# A nanobody against a winged helix-turn-helix domain

This site posed a problem of mixed chemistry. Hydrophobic side chains from a helix, a strand and nearby loops lay close to an arginine and a glutamate, so a binder had to cover a greasy surface while accommodating charges of both signs. The target was a bacterial winged helix-turn-helix domain-containing protein, and the binder was a nanobody (VHH).

Target sequence: RLQARWKDKPIALMPNEYRLLRYLMEQPGHVFSRGQLIAALGKNEQPIDERTVDAWVSRLRRALRDVGAGYPLRTVRSLGYVLDKP

Starting nanobody: QVQLVESGGGLVQAGGSLRLSCAASGFTPSPTSMGWYRQAPGKEREFVAAIYWVLGITYYADSVKGRFTISRDNAKNTVYLQMNSLKPEDTAVYYCAVTVSFYGLGGRKKTYWGQGTQVTVSS

Computed backbone of the complex, before any changes:
């Protein structure tokens, strides 16, 4: 339903990873805990857990690296995840 | 004072092109994304395209993929939507949308909307 691109190259992501990326890009530099990401992205009748969030983050990192966007998505130990400002 | 100034709409024949502009001013902090939504009579407002300042990533709805290109002015908070190969189905009021992020506890964002510009594609 949506297509994300970096420098006119498509970013290969699954739907929930698109949602995660968009959520993080709207608030760059903000460290989100796993609980915050669960609350923001876990919707409807299918609750998600921290393992699911970690899996989405892992795949998003890979997709950004593969398209050449580098490593802007960092883990902040004991706190959560952040998409760095450029 | 926050301002969004949209321009570039109009009447065009199918197969033609239009270029929309949205200039954002008075925003503090600066926008994190800018983009376009559209609303045809009797339909819900739908996402068209957005560009994010982080990494310059762009998003497109499938219905406009390959025909529309969003871009930004490096020096300004201004975005453009180049609309090519226009179809009667693209007829709508196009709204500029601007998102700002507020740093603080809990991470907050706010989206601002323009007044809209009419695009009419005749067959």
């Amino acid at each position: 339903r949506l297509q994300a691109r970096w420098k006119d190259k498509p970013i290969a992501l699954m739907p929930n990873e698109y949602r995660l990326l968009r959520y993080l890009m709207e608030q760059p530099g903000h460290v989100f805990s796993r609980g915050q990401l669960i609350a923001a992205l876990g919707k409807n009748e299918q609750p998600i857990d921290e393992r699911t969030v970690d899996a989405w983050v892992s795949r998003l990192r890979r997709a950004l690296r593969d398209v050449g966007a580098g490593y802007p998505l960092r883990t902040v130990r004991s706190l959560g995840y952040v998409l760095d400002k450029p | 004072q926050v301002q969004l100034v949209e321009s570039g709409g109009g009447l065009v024949q199918a197969g033609g092109s239009l270029r929309l502009s949205c200039a954002a001013s008075g925003f503090t902090p600066s926008p994190t994304s800018m983009g376009w939504y559209r609303q045809a009579p009797g339909k819900e407002r739908e996402f068209v395209a957005a560009i994010y300042w982080v990494l310059g990533i762009t998003y497109y709805a499938d219905s406009v993929k390959g025909r529309f290109t969003i871009s930004r002015d490096n020096a300004k908070n201004t975005v453009y939507l180049q609309m090519n190969s226009l179809k009667p189905e693209d007829t709508a009021v196009y709204y500029c949308a601007v998102t700002v992020s507020f740093y603080g506890l809990g991470g907050r964002k706010k989206t601002y909307w323009g007044q809209g510009t009419q695009v009419t594609v005749s067959s």

All structures and binding changes described here came from a computational model, and none was observed experimentally. Numbering is sequential along each chain and follows no antibody scheme. Every mutation was made in the binder, and each variant was compared with the baseline, meaning the best design up to that point.

## The CDR2 strand

The first variant, I57V, shortened a CDR2 side chain that lay against target W6, I11, L21 and M25. The mutation was predicted to be tolerated, and the baseline stayed as it was. Valine kept I11 and M25 but no longer reached W6 or L21, suggesting that the extra reach of isoleucine contributed little.

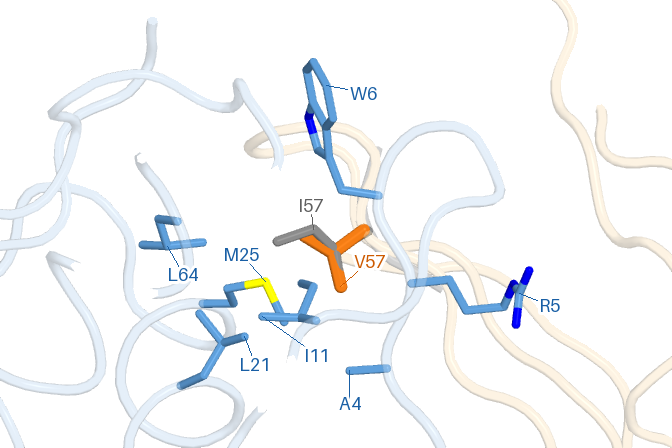
I57V beside target W6, I11, L21 and M25, with the old side chain in gray, the new one in orange and target residues in blue. Dashes in these pictures mark polar contacts in a single prediction; a bond that most other predictions lack is treated as absent in the text.

Y59K replaced a tyrosine that rested on target L2, A4, R22 and M25 and hydrogen-bonded to the backbone of Y18 and R22. Predicted affinity fell, and the mutation was dropped. Lysine touched and hydrogen-bonded to target Y18, but it gave up the ring's packing and brought a positive charge close to R22. Both changes probably carried a cost.

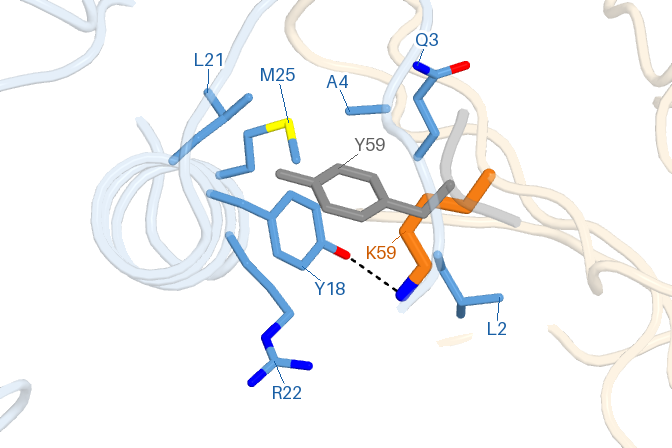
Y59K with target L2, A4, Y18, R22 and M25.

## The CDR3 base and the CDR2 tip

T99L altered a CDR3 threonine that had no lasting contact with the target. It was predicted to be advantageous and became the baseline. Leucine leaned on target E26, as binder T32 now did, while binder Y37 and Y52 lost their hydrogen bonds to target R22. A longer nonpolar side chain plausibly filled space beside the aliphatic part of the glutamate.

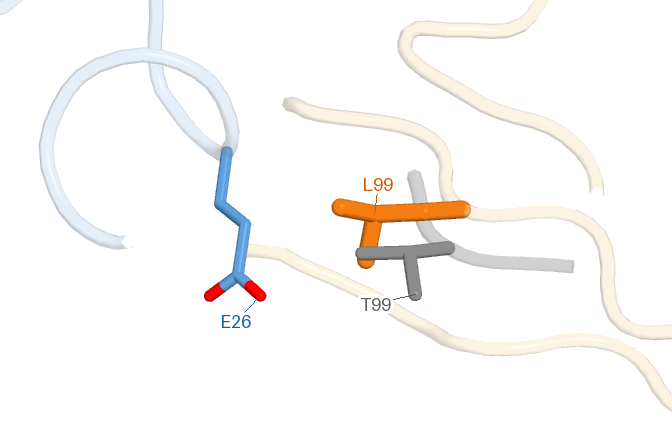
T99L next to target E26.

At the CDR2 tip, V54Y enlarged a residue touching target M25, P28, L83 and P86. Predicted affinity was essentially unchanged, so valine stayed. Tyrosine kept those partners and added packing and a hydrogen bond to the backbone at target D84. Binder L55 lost contact with target P72, however, and such losses may have offset the gain.

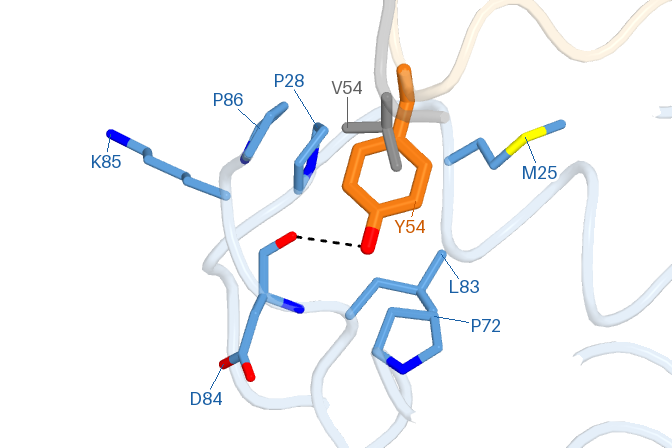
V54Y among target M25, P28, L83, D84 and P86.

## The surface around target R22 and M25

Y59R put arginine in place of the ring that covered target L2, A4, R22 and M25. This was predicted to diminish binding and was not kept. Arginine hydrogen-bonded to target Y18 and lay along Y18 and R22, leaving L2, A4 and M25 behind. As with lysine, like charge beside R22 and lost hydrophobic packing were the likely causes.

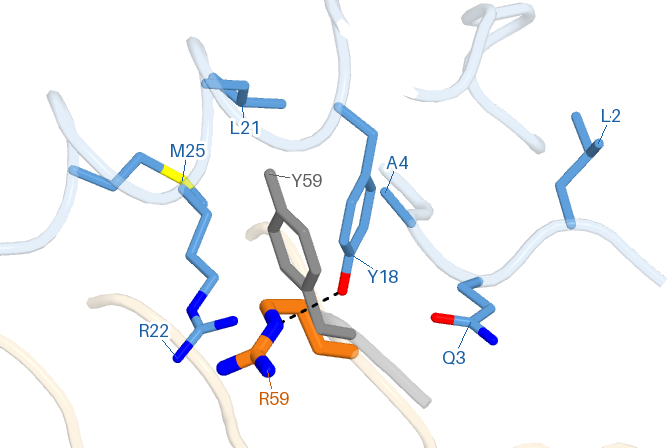
Y59R with target L2, A4, Y18, R22 and M25.

The next variant combined T32I and Y52L. In CDR1, T32 had touched target E26 and P28, while Y52 in CDR2 had lain across R22, M25 and E26 and hydrogen-bonded to E26. The pair was predicted to be severely damaging and was discarded. No reliable bound arrangement emerged, and the harm could not be assigned to either mutation.

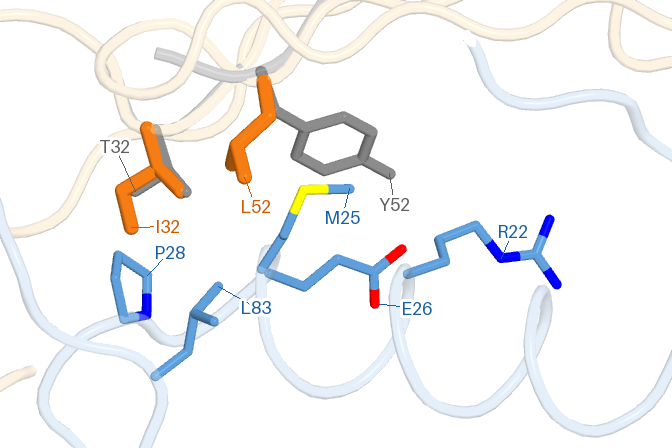
T32I and Y52L laid onto the earlier design's pose, near target R22, M25, E26 and P28.

Y52E changed only the tyrosine spanning target R22, M25 and E26. Predicted affinity fell sharply, and the baseline stood. The model could not place this variant with confidence. A glutamate might in principle pair with R22, but it would also approach the negative E26 and offer M25 little nonpolar surface.

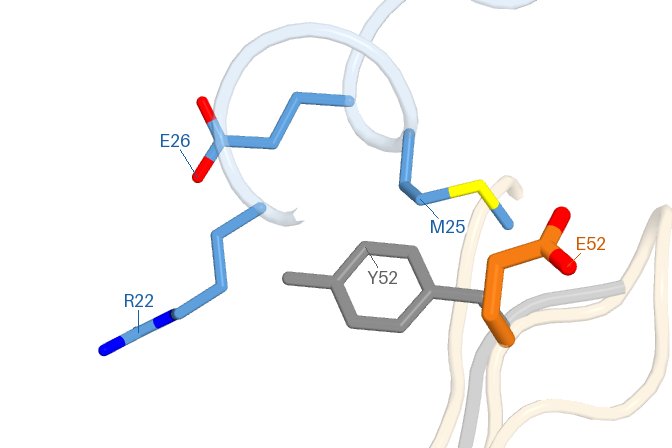
Y52E with target R22, M25 and E26.

Y52V was then paired with L99T, replacing the same ring and the leucine that touched target E26. Predicted affinity was far lower, and neither mutation was retained. The binding position was again uncertain. Restoring threonine undid an earlier gain and valine could cover less than tyrosine, so both may have contributed.

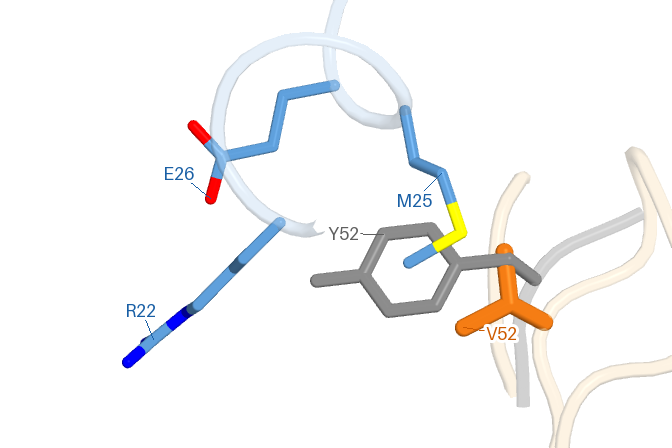
Y52V with target R22, M25 and E26.

Another variant joined Y59R to G107Y. Y59 had covered target L2, A4, R22 and M25, and the backbone of G107 in CDR3 had hydrogen-bonded to target Q27. The combination was predicted to diminish binding greatly and was set aside, with no trustworthy complex to inspect. Y59R alone had cost less, which suggested that G107Y added harm, perhaps by restricting the loop's backbone. G107Y was never tested separately.

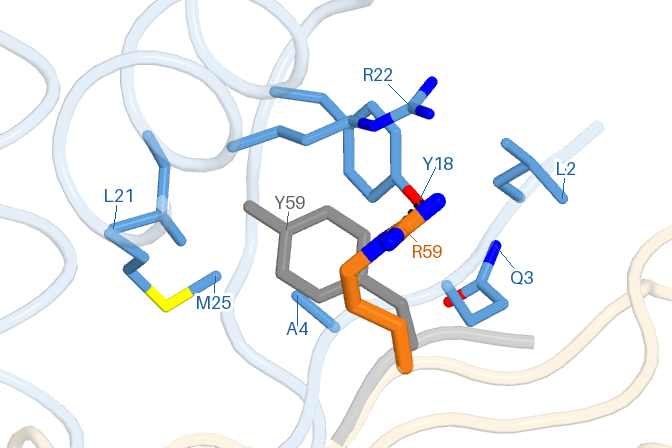
Y59R near target L2, A4, Y18, R22 and M25.

Y59M exchanged the tyrosine, with its packing on target L2, A4, R22 and M25 and its hydrogen bonds to the target backbone, for methionine. Predicted affinity rose sharply, and this variant became the baseline. Methionine gave up L2 and the hydrogen bonds, kept A4, R22 and M25, and reached L21. A flexible, uncharged chain probably fitted this hydrophobic recess better than a rigid ring, without the repulsion expected for lysine or arginine.

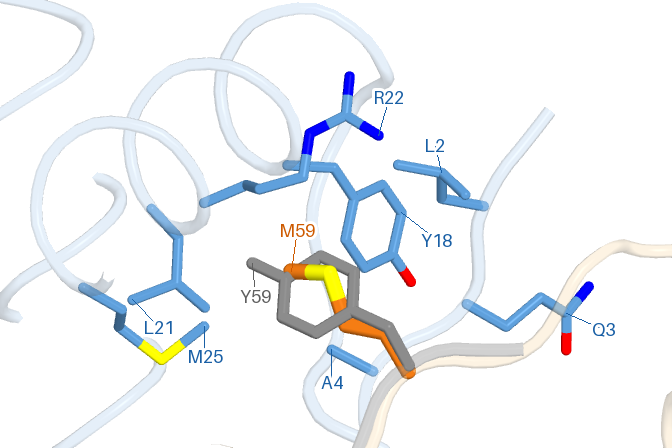
Y59M among target L2, A4, L21, R22 and M25.

Y52Q was made in this new baseline, where the tyrosine's only steady partner was target M25. The mutation was predicted to be highly damaging and was rejected. No dependable complex was obtained. Since neutral glutamine fared as poorly as glutamate, charge alone seemed an insufficient explanation. Loss of the aromatic ring was common to all the position 52 variants.

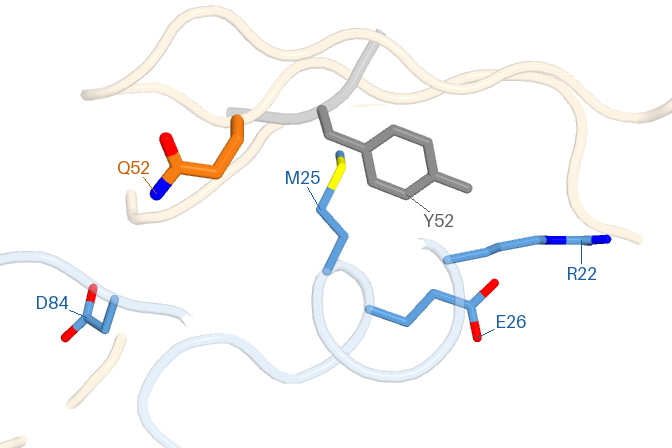
Y52Q with target R22, M25, E26 and D84.

## The CDR3 rim and the CDR2 loop

I57V was next combined with Y103L. I57 had touched target W6, I11, L21 and M25, while Y103 in CDR3 had rested on G29, H30 and K85 and hydrogen-bonded to the backbone of G29. The pair was predicted to be tolerated, leaving the baseline in place. Valine held on to I11 and M25, and leucine only to H30. The lost contacts apparently counted for little.

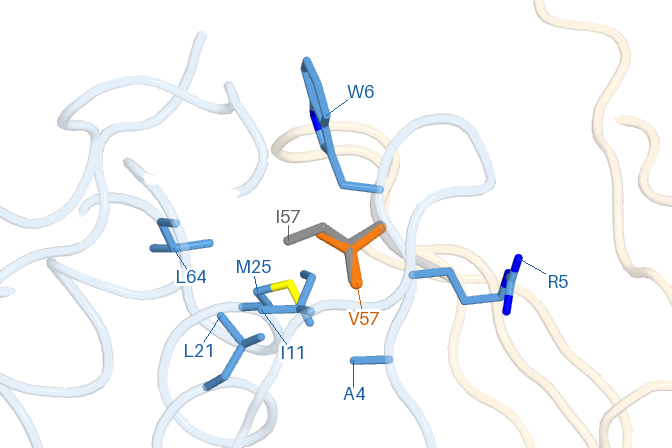
I57V beside target W6, I11, L21 and M25.

Y103P removed the same tyrosine from target G29, H30 and K85. Predicted affinity held level, and the mutation was not adopted. Proline made no persistent target contact, and binder S101 lost its hydrogen bond to the target E26 backbone, while binder K109 gained contact with target Q27. Position 103 therefore looked peripheral.

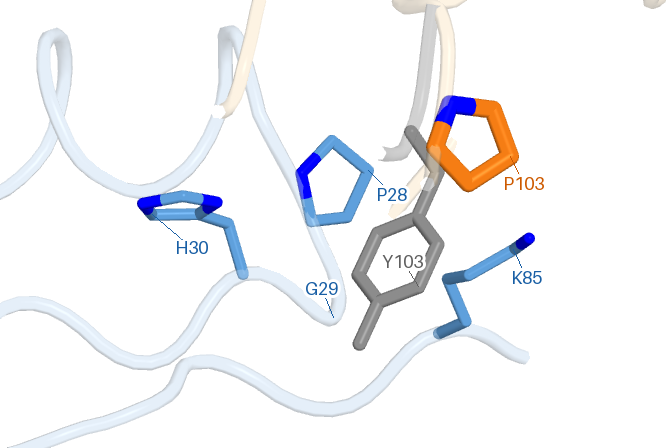
Y103P near target P28, G29, H30 and K85.

S101H replaced a CDR3 serine that hydrogen-bonded to the backbone of target E26 and touched Q27. It was predicted to leave binding about the same, so serine remained. Histidine still touched Q27 but lacked the hydrogen bond, and binder G107 lost its own bond to Q27. Water may readily replace such bonds at the rim of an interface.

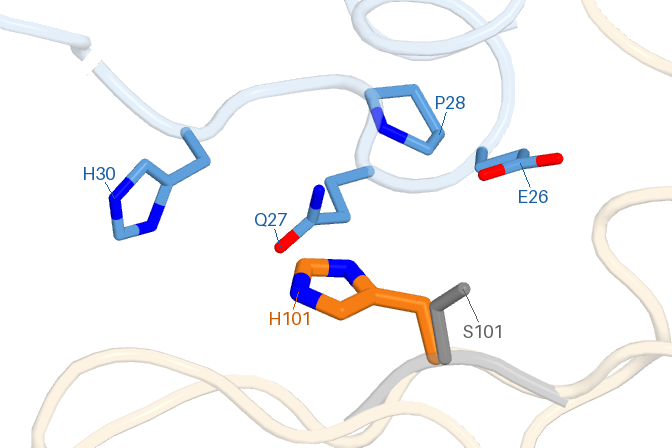
S101H with target E26, Q27, P28 and H30.

W53L and I57V were introduced together in CDR2. W53 had only grazed target P86, whereas I57 had contacted W6, I11, L21 and M25. The variant was predicted to boost binding, and both mutations entered the baseline. L53 had no steady partner, and V57 kept I11 and M25. Nearby, binder Y52 regained contact with target R22, and binder V54 reached target D84.

Removing the bulky tryptophan may have let the loop settle. Earlier variants containing I57V had been neutral, which pointed toward W53L or the combination, but W53L was never tested alone.

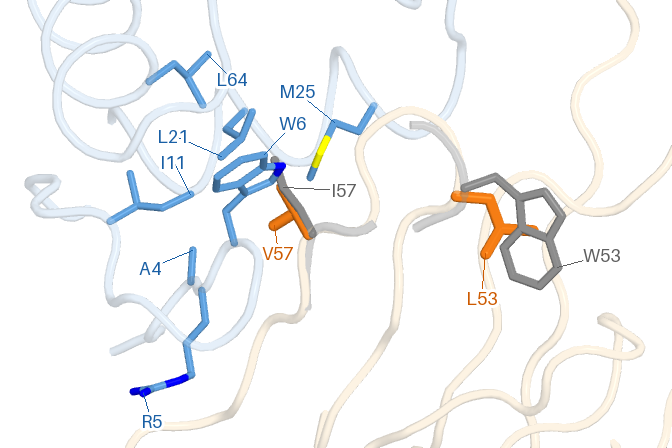
W53L and I57V, with target W6, I11, L21 and M25.

Y103P was tried on this baseline, in which the tyrosine touched only target G29. Proline was predicted to be tolerated but was not carried forward. It again made no lasting contact, consistent with a small role for this side chain.

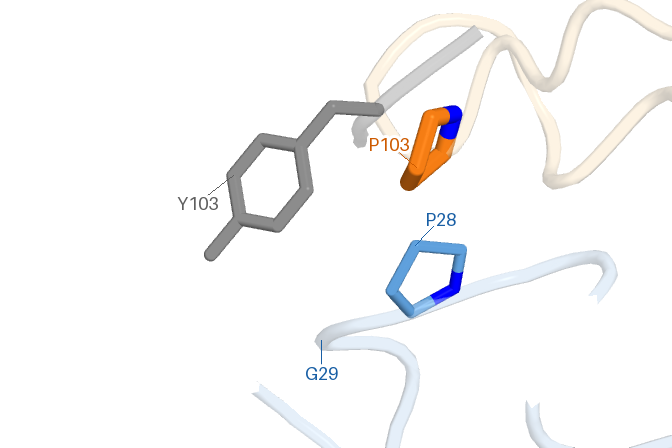
Y103P near target P28 and G29.

## CDR2 across the hydrophobic patch

M59Y restored tyrosine where methionine lay against target A4, L21 and R22. Predicted affinity was much lower, and methionine stayed. The ring recovered its original packing and its hydrogen bonds to the target backbone, but it did not reach L21. This supported the inference that fit within the recess mattered more than those bonds.

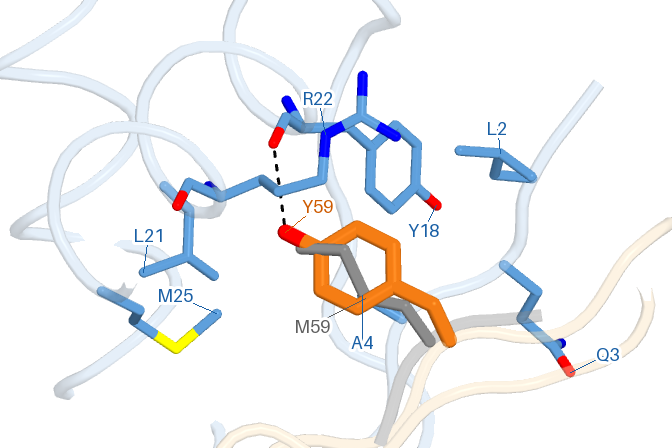
M59Y among target L2, A4, L21, R22 and M25.

L55E changed a leucine that sat against target P72 and L83 and whose backbone hydrogen-bonded to target W6. It was predicted to be very damaging and was abandoned. The model found no convincing placement for the binder. Burying a carboxylate among these nonpolar residues would probably cost hydration with little in return.

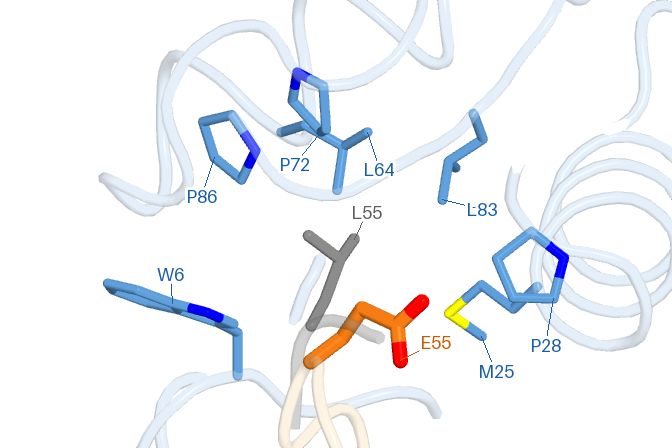
L55E laid onto the earlier design's pose, near target W6, P72 and L83.

M59Y and L99N together replaced the methionine on target A4, L21 and R22 and the leucine on target E26. Predicted affinity fell steeply, and the baseline was retained. The binder shifted, so that Y59 now touched target P28 and P86 and hydrogen-bonded to the M25 backbone, while N99 only brushed K85 and P86. M59Y alone had already caused a large predicted loss, so the share due to L99N remained unclear.

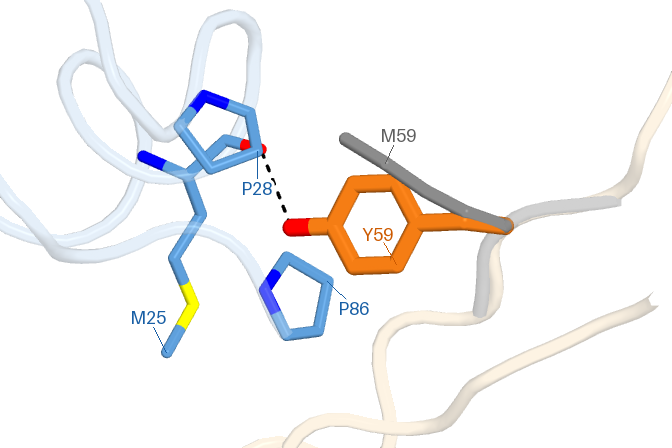
M59Y with the old binder laid onto the new pose, near target M25, P28 and P86.

## The whole interface

The best design carried W53L, I57V, Y59M and T99L. Its predicted affinity was far higher than that of the starting nanobody, and its interface was modelled with confidence.

Final nanobody: QVQLVESGGGLVQAGGSLRLSCAASGFTPSPTSMGWYRQAPGKEREFVAAIYLVLGVTMYADSVKGRFTISRDNAKNTVYLQMNSLKPEDTAVYYCAVLVSFYGLGGRKKTYWGQGTQVTVSS

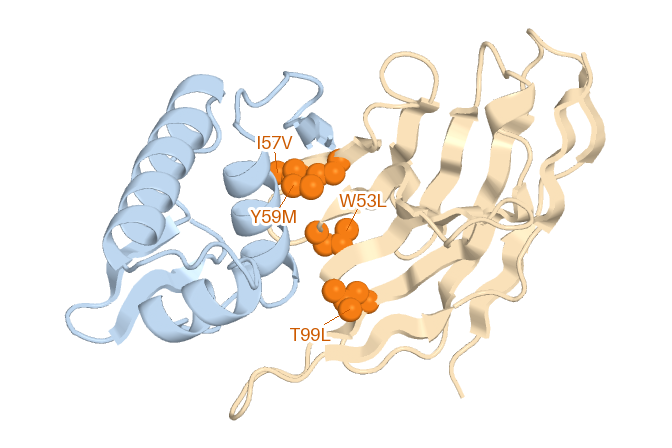
The final complex, with the target in pale blue, the binder in pale orange and side chains that differ from the start as orange spheres.

## What the predictions favored

CDR2 carried much of the interface. The predictions favored a flexible, uncharged methionine at binder position 59 against target A4, L21 and R22, an aromatic tyrosine at 52 over R22 and M25, and a nonpolar leucine at 55 against P72 and L83. Position 57 accepted valine or isoleucine against target I11 and M25, and leucine at 53 was favored together with valine at 57. In CDR3, leucine was preferred to threonine at 99, beside target E26.

Binder T58, Y60 and D62 made backbone hydrogen bonds to target R5, Q3 and R1, and binder K109 formed a salt bridge with target E26. These persisted in the final design, though their importance was untested. Binder positions 54, 101 and 103 accepted the substitutions tried, with no predicted gain.

The predictions argued against a positive charge or a return to tyrosine at 59, smaller nonaromatic residues at 52, a negative charge at 55 and, less certainly, a bulky residue at 107. Overall, they favored well-fitted nonpolar side chains around the target's hydrophobic patch over additional hydrogen bonds.